Q: The target is a single-stranded DNA-binding protein from Chloroflexota, possibly one domain of it, and the binder is a 72-residue minibinder. What surface does the binder cover?
Target sequence: MLEVQLIGNLGQDPEARYTAEGALVVSFPVAATRRWTDRDGQKHEETTWVDVTTWGGLAEVCHQHLTKGRQVFVRGRPEVRAFTRKNGELGAALRVTAEEVIFLGGKPGEKGVQAEAAGEAAPTSADDIPF
Starting binder sequence: SDDLEELYDAALDLFDDFMEERQERYRRAREAEEEEGEEGRRRRRELEAAEAADALFFSLYYAMMDYLEAQL

Co-folded model of the target and the binder:
Amino acid sequence: MLEVQLIGNLGQDPEARYTAEGALVVSFPVAATRRWTDRDGQKHEETTWVDVTTWGGLAEVCHQHLTKGRQVFVRGRPEVRAFTRKNGELGAALRVTAEEVIFLGGKPGEKGVQAEAAGEAAPTSADDIPF
Amino acid sequence: SDDLEELYDAALDLFDDFMEERQERYRRAREAEEEEGEEGRRRRRELEAAEAADALFFSLYYAMMDYLEAQL
Repeated sequence: MLEVQLIGNLGQDPEARYTAEGALVVSFPVAATRRWTDRDGQKHEETTWVDVTTWGGLAEVCHQHLTKGRQVFVRGRPEVRAFTRKNGELGAALRVTAEEVIFLGGKPGEKGVQAEAAGEAAPTSADDIPF
Repeated sequence: SDDLEELYDAALDLFDDFMEERQERYRRAREAEEEEGEEGRRRRRELEAAEAADALFFSLYYAMMDYLEAQL
């Protein structure tokens, strides 16, 4: 068994579609951003884009409740594929078939909603999305 | 086939390029929010058009990836 866990923000509203067999599939890109300060005091930021795919009942819930910018926790099975970019450099695609998605924080731009903001009223924001 | 795998790799590269372009567009939009008047209104209209194009891209991208994966 190989499993990953990530926390990040949706880069786009979830996209829903159906397989030929009629199964619901919902996918969305998640930005997992790492930030640190080096020895010289310089701040660095690295974003890993993860293509998250959900199925069935989880897909329905994600499609109904998630929008661009929302912060999530995702646990699931990863797949990695290397490819050659147009400029000849190597790229890598990380995809996750989600087994669990937890909706963190509040909605971006939401006002008056305090349930998700009990400790950190606006931890999720457009500033956490690298686009 | 090798052709389908090449198309799949090209699609992955396209996704990466697209995300990189969006990062640059968003950065410019934040800088442009300080602009007033007609230029600021023009920039906001450009952002709205870009967001519509983004939604279309992801819809097409996922449909294409589903097709390619079914063929491989």

A: It covers a strand-rich face with a strongly basic character. The target's R17, R81, R85 and R95 lie on strands, with K68 and K86 on nearby loops. Among these charges sit greasy and aromatic residues, F28, P29, W49 and F83, plus two acids, E15 and D51. The binder lays two helices across this face. Helix 1 brings D9, D13, D16 and D17 to the basic residues, while helix 2 brings Y62, D66 and E69. Everything here, structures and outcomes alike, is computed from a model's own judgement of the interface, and none of it is measured.

Q: Thinking about Y62W for the binder, in the middle of helix 2. Worth it?

A: Probably not; binding is predicted to fall, and the working design stays as it is. Y62 lies against the target's E15, R17, S27 and D51, with an H-bond to D51. W62 keeps all of that and also reaches F28 and P29. On contacts alone it looks like an improvement, so they don't explain the drop.

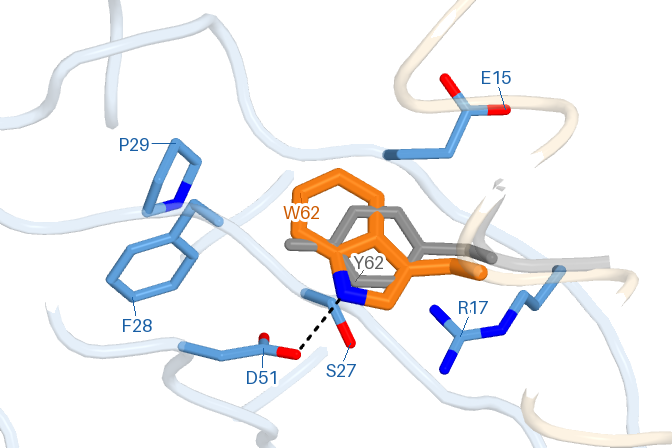
Y62W near the target's E15, R17, S27, F28, P29 and D51, with the old side chain in gray, the new one in orange and target residues in blue. In every panel, a dashed line is a polar contact in that particular model; the text follows the consensus of the predictions, so the two can differ.

Q: Tell me whether D16S, F58E and Y62A together affect how the binder binds the target.

A: They seem to: binding is predicted to weaken greatly, and the set is dropped. In the working design, D16 on helix 1 forms a salt bridge with the target's R85, F58 on helix 2 covers Q12 and P29, and Y62 holds D51. With all three changed, the model no longer settles on a way to dock the binder. A likely reason is that a charge, a greasy contact and an aromatic one all go at once, though the round can't say which matters most.

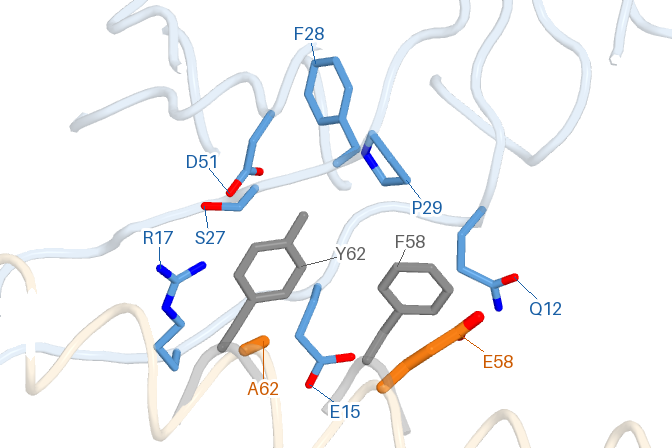
Y62A and F58E, laid onto the earlier design's pose, near the target's Q12, E15, R17, S27, F28, P29 and D51.

Q: I would like to know whether the Q23V substitution, toward the end of helix 1, tends to improve or spoil binding to the target.

A: It tends to spoil it, by prediction, so Q23 stays. Q23 rests against the target's F131, near the end of the chain. V23 lets go of F131 and touches W49 instead, while D66 picks up a contact with R17. Perhaps the shorter side chain can't replace what glutamine offers here.

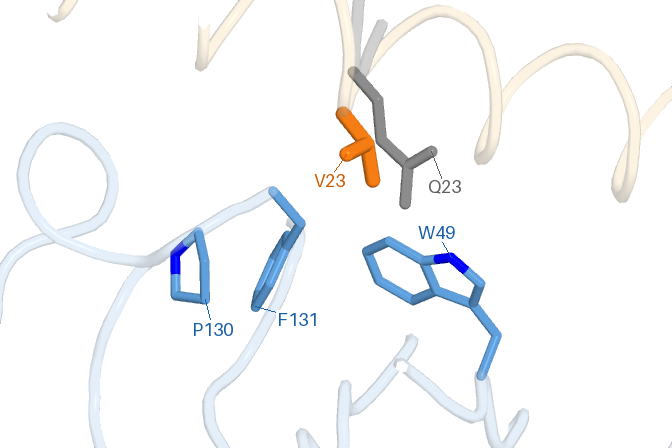
Q23V near the target's W49, P130 and F131.

Q: Would the Y62F variant bind the target less well than the working design?

A: Yes, far less well, according to the prediction, and Y62 is kept. Phenylalanine is tyrosine without its hydroxyl, so it can't make the side-chain H-bond to the target's D51. The model finds no dependable docked arrangement for it. That polar contact probably matters, since the ring itself is still there.

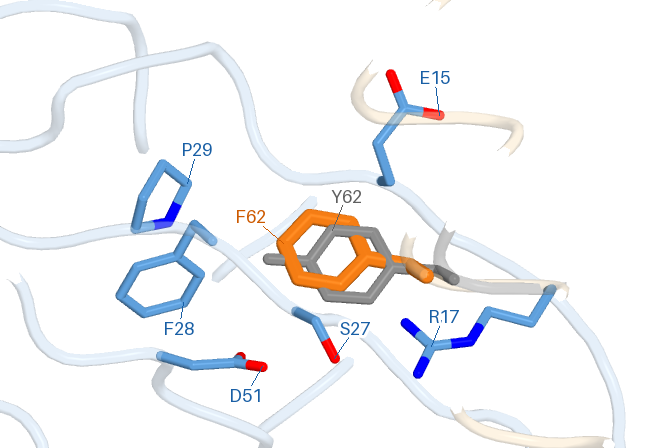
Y62F near the target's E15, R17, S27, F28, P29 and D51.

Q: Thinking about Q23N for the binder. Worth it?

A: Probably not; weaker binding is predicted, and the working design is unchanged. Asparagine keeps glutamine's amide but is one carbon shorter. Like V23, N23 leaves the target's F131 and touches W49. As the amide survives, the lost length is the likelier problem.

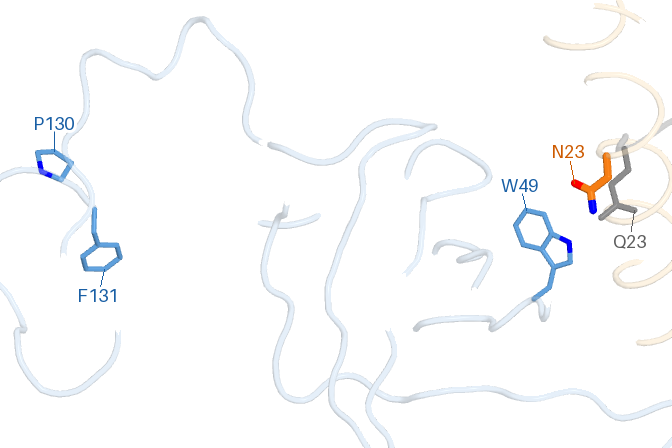
Q23N near the target's W49, P130 and F131.

Q: Tell me whether Y26K, one turn further along helix 1, affects how the binder binds the target.

A: It doesn't appear to: predicted binding is about the same, and the working design keeps Y26. Tyrosine and lysine both lie against the target's F131. Lysine's long carbon chain may stand in for the ring well enough, even with a positive charge at its tip.

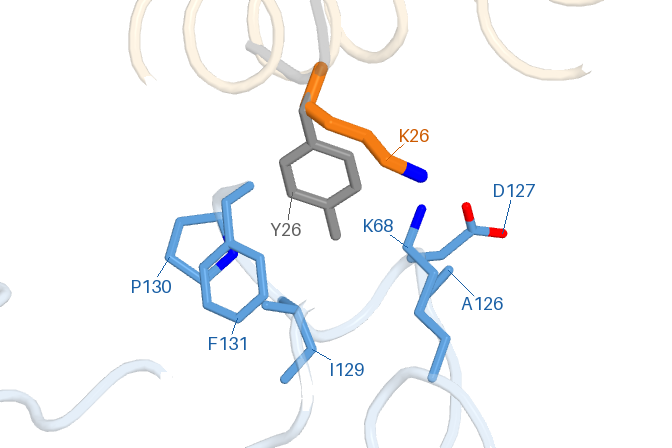
Y26K near the target's K68, A126, D127, I129, P130 and F131.

Q: Does the combination of E51D, F58Y and E69Q, all on helix 2, tend to improve or spoil binding to the target?

A: It tends to spoil it, and badly, in the model's view; none of the three is carried forward. E51 only grazes the target's K68, F58 covers Q12 and P29, and E69 forms a salt bridge with R95. The combined variant has no docked pose the model trusts. Glutamine has no charge to pair with R95, which may contribute, but the mutations aren't separated.

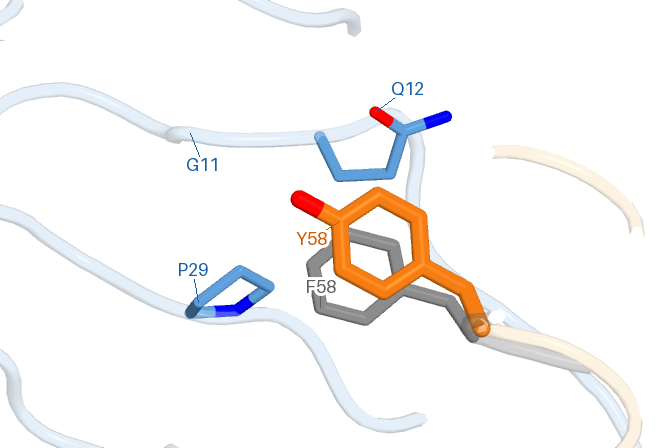
F58Y, laid onto the earlier design's pose, near the target's G11, Q12 and P29.

Q: Would the variant carrying Y8K, F58R and E69K bind the target less well than the working design?

A: Yes, much less well, by prediction, and the working design stands. Y8, near the start of helix 1, touches the target's R81 and H-bonds to R95. E69 also pairs with R95, and F58 sits over Q12 and P29. The model loses its hold on the docked pose. Three new positive charges facing a basic surface would be expected to repel it, though no single one can be blamed.

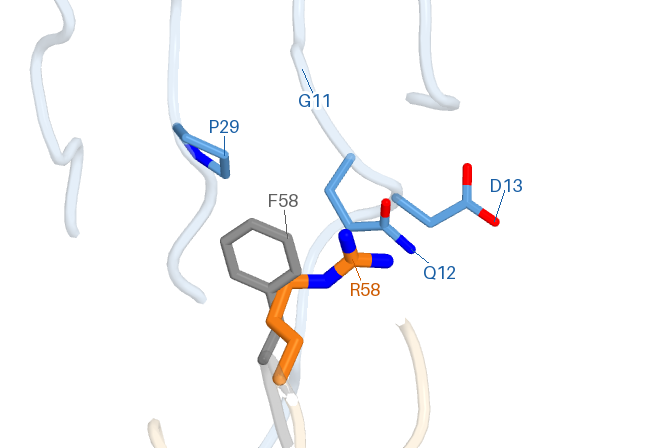
F58R, laid onto the earlier design's pose, near the target's G11, Q12, D13 and P29.

Q: Thinking about L12F, Q23W and S59Q together. Worth it?

A: Probably not; binding is predicted to fall, and all three are set aside. F12 keeps L12's neighbours on the target, R81, F83 and A93. W23 leaves F131 for a new group that includes N9, G11 and W49. Q59 touches E15 but loses S59's H-bond to it. Elsewhere, Y8 loses its H-bond to R95 and D9 its salt bridge with R81. Those lost polar contacts may outweigh the new packing, but the round doesn't show which mutation is responsible.

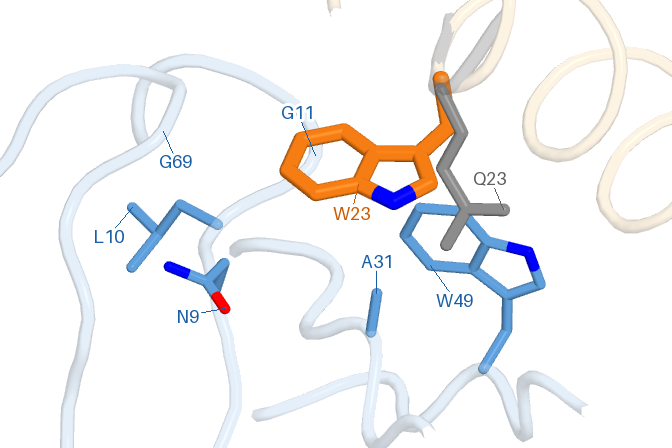
Q23W, with the old binder laid onto the new pose, near the target's N9, L10, G11, A31, W49 and G69.

Q: Tell me whether D13E and F15W on helix 1, with A55R on helix 2, affect how the binder binds the target.

A: They seem to: binding is predicted to improve, and this variant becomes the working design. E13 keeps D13's contacts with the target's F83 and R85 and its H-bond to the backbone of K86, and adds a salt bridge with R85. F15 only grazed P29, whereas W15 lies against W49 and D51. R55 has just a light touch on Q12. The longer acid and larger aromatic plausibly help, but the three mutations arrive together and can't be ranked.

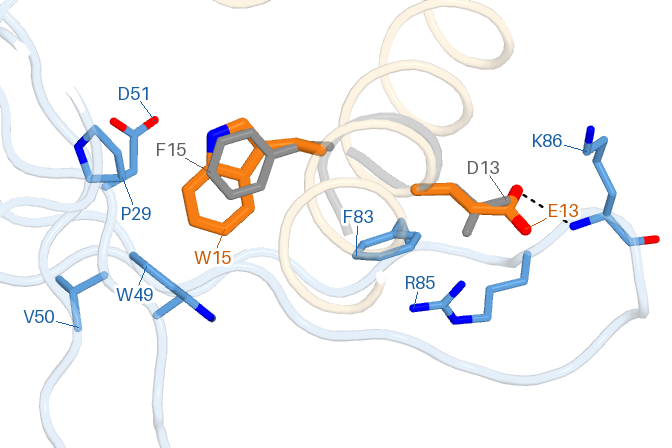
D13E and F15W near the target's P29, W49, V50, D51, F83, R85 and K86.

Q: Do L7R, D16N and L60R, taken together, tend to improve or spoil binding to the target?

A: They tend to spoil it, the model predicts, and the working design is kept. L7 and L60 have no steady contact with the target, before or after the change. D16 loses its salt bridge with the target's R85, and N16 H-bonds to the backbone of A92 instead. Giving up a negative charge beside an arginine is a reasonable suspect, but the two new arginines could also contribute.

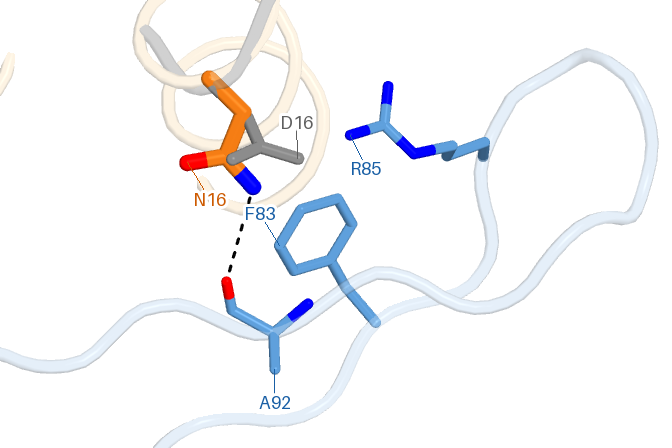
D16N near the target's F83, R85 and A92.

Q: Would the variant with E36G, in the loop between the helices, and E51D and E69D on helix 2 bind the target less well than the working design?

A: No, it is predicted to bind better, and it becomes the new working design. The contacts don't clearly say why. Position 36 touches nothing on the target. E51 had a salt bridge with K68, and D51 on the binder only brushes K68 and Q12. D69 keeps the salt bridge with R95. The one gain is elsewhere, where the binder's R55 now forms a salt bridge with the target's D13.

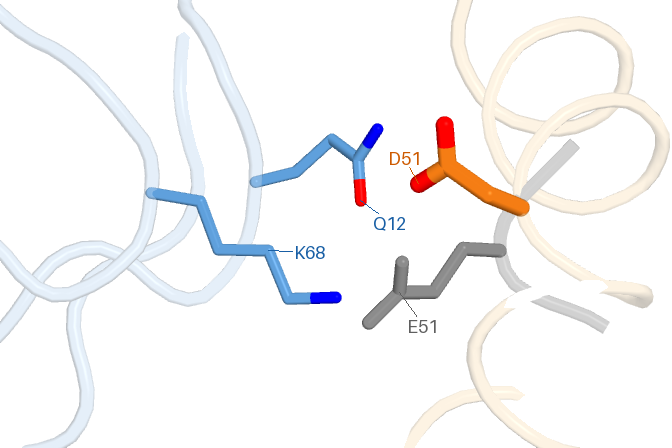
E51D near the target's Q12 and K68.

Q: Thinking about Y8W, D54W and R55F together. Worth it?

A: Probably not; a large loss of binding is predicted, and the working design remains. W8 still touches the target's R81 but loses the H-bond to R95. W54 has no steady contact. F55 gives up R55's salt bridge with the target's D13 and rests on Q12 instead. Y26 also loses its H-bond to K68. Swapping polar contacts for greasy bulk may be the common thread, though the mutations aren't tested singly.

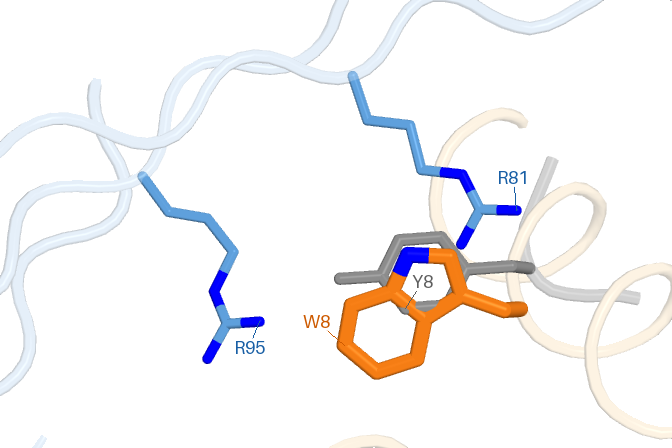
Y8W near the target's R81 and R95.

Q: Tell me whether D16Y affects how the binder binds the target.

A: It doesn't appear to: predicted binding is about the same, so D16 is retained. The salt bridge with the target's R85 goes, but Y16 lies against W49, F83 and A93 and H-bonds to the backbone of W49 and L94. Aromatic contact probably makes up for the lost charge.

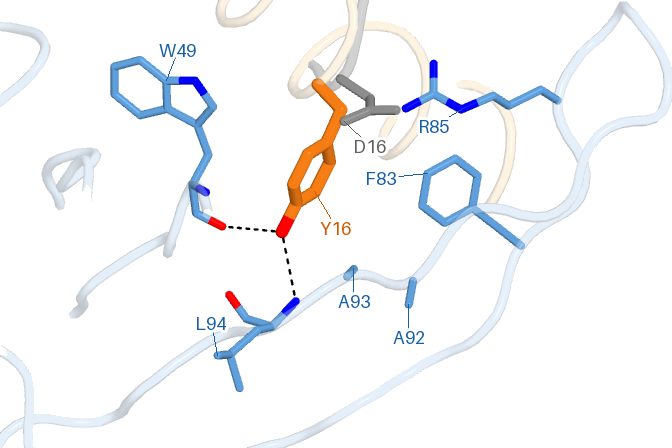
D16Y near the target's W49, F83, R85, A92, A93 and L94.

Q: Does Y62W, made this time on the present working design, tend to improve or spoil binding to the target?

A: It tends to improve it, by prediction, and W62 is carried forward. As in the first round, W62 keeps the H-bond to the target's D51 and adds contact with F28 and P29. What differs is the rest of the binder: W15 shifts from W49 to P29, and M65 now touches R95. The same mutation was predicted to hurt in the starting design, so its value seems to depend on its surroundings, and the contacts don't show exactly how.

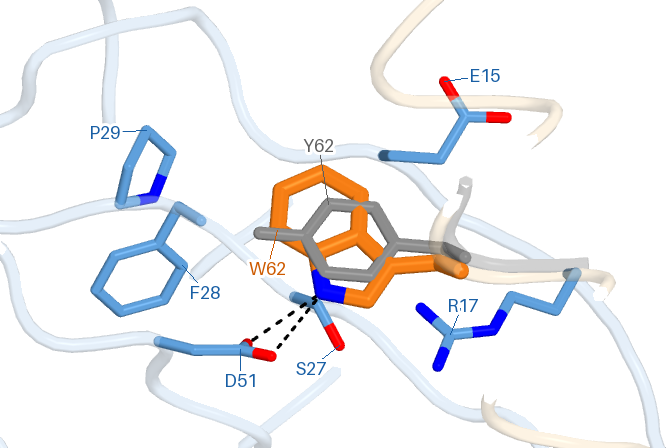
Y62W in the later design, near the target's E15, R17, S27, F28, P29 and D51.

Q: Would the variant with Q23T, Y26R and F58M bind the target less well than the working design?

A: Yes, less well, the model predicts, and the working design stays. T23 keeps the H-bond to the target's W49 but loses Q23's contact with T47. R26 loses Y26's H-bond to K68, perhaps because two positive charges repel. M58 still touches Q12 but no longer P29. Any of these could contribute.

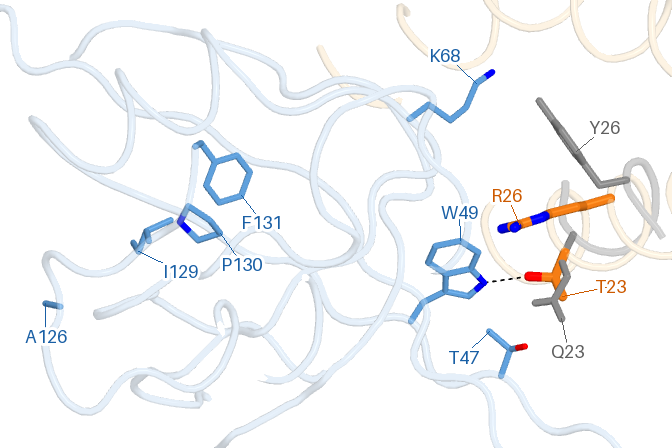
Y26R and Q23T near the target's T47, W49, K68, A126, I129, P130 and F131.

Q: Which design is the overall best, and what does this target want from a binder?

A: The best is the working design that took up Y62W, and it is predicted to bind far better than the start. It also carries D13E, F15W, E36G, E51D, A55R and E69D.
Final binder sequence: SDDLEELYDAALELWDDFMEERQERYRRAREAEEEGGEEGRRRRRELEAADAADRLFFSLYWAMMDYLDAQL

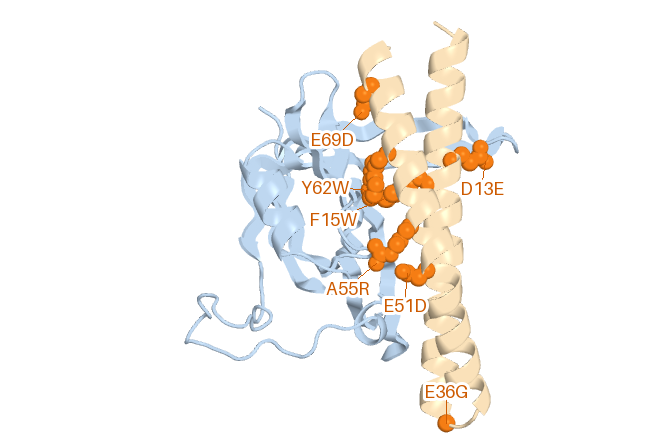
The whole final complex, with the target in pale blue, the binder in pale orange and the side chains that differ from the start as orange spheres.

Q: And the lessons?

A: The predictions favor acids facing the target's basic residues: D9 toward R81, E13, D16 and D17 toward R85, D66 toward R17, and D69 toward R95. Position 16 has some freedom, since tyrosine does about as well there. Position 62 wants an aromatic that can also H-bond to the target's D51. Phenylalanine fails alone, and tryptophan helps only in the later design.

Position 23 favors glutamine: valine and asparagine each do worse alone, and tryptophan and threonine appear only in losing sets. Position 26 accepts lysine in the starting design, while arginine is seen only in a losing set. F58 is best left as a greasy cover over Q12 and P29, with the caution that its replacements were never tried alone. The same caution applies to keeping Y8 for its contacts with R81 and R95, and to W15 and R55, which came in together.

The main things to avoid are adding positive charge against this basic face, removing the polar group at 62, and judging a mutation by its contact list alone.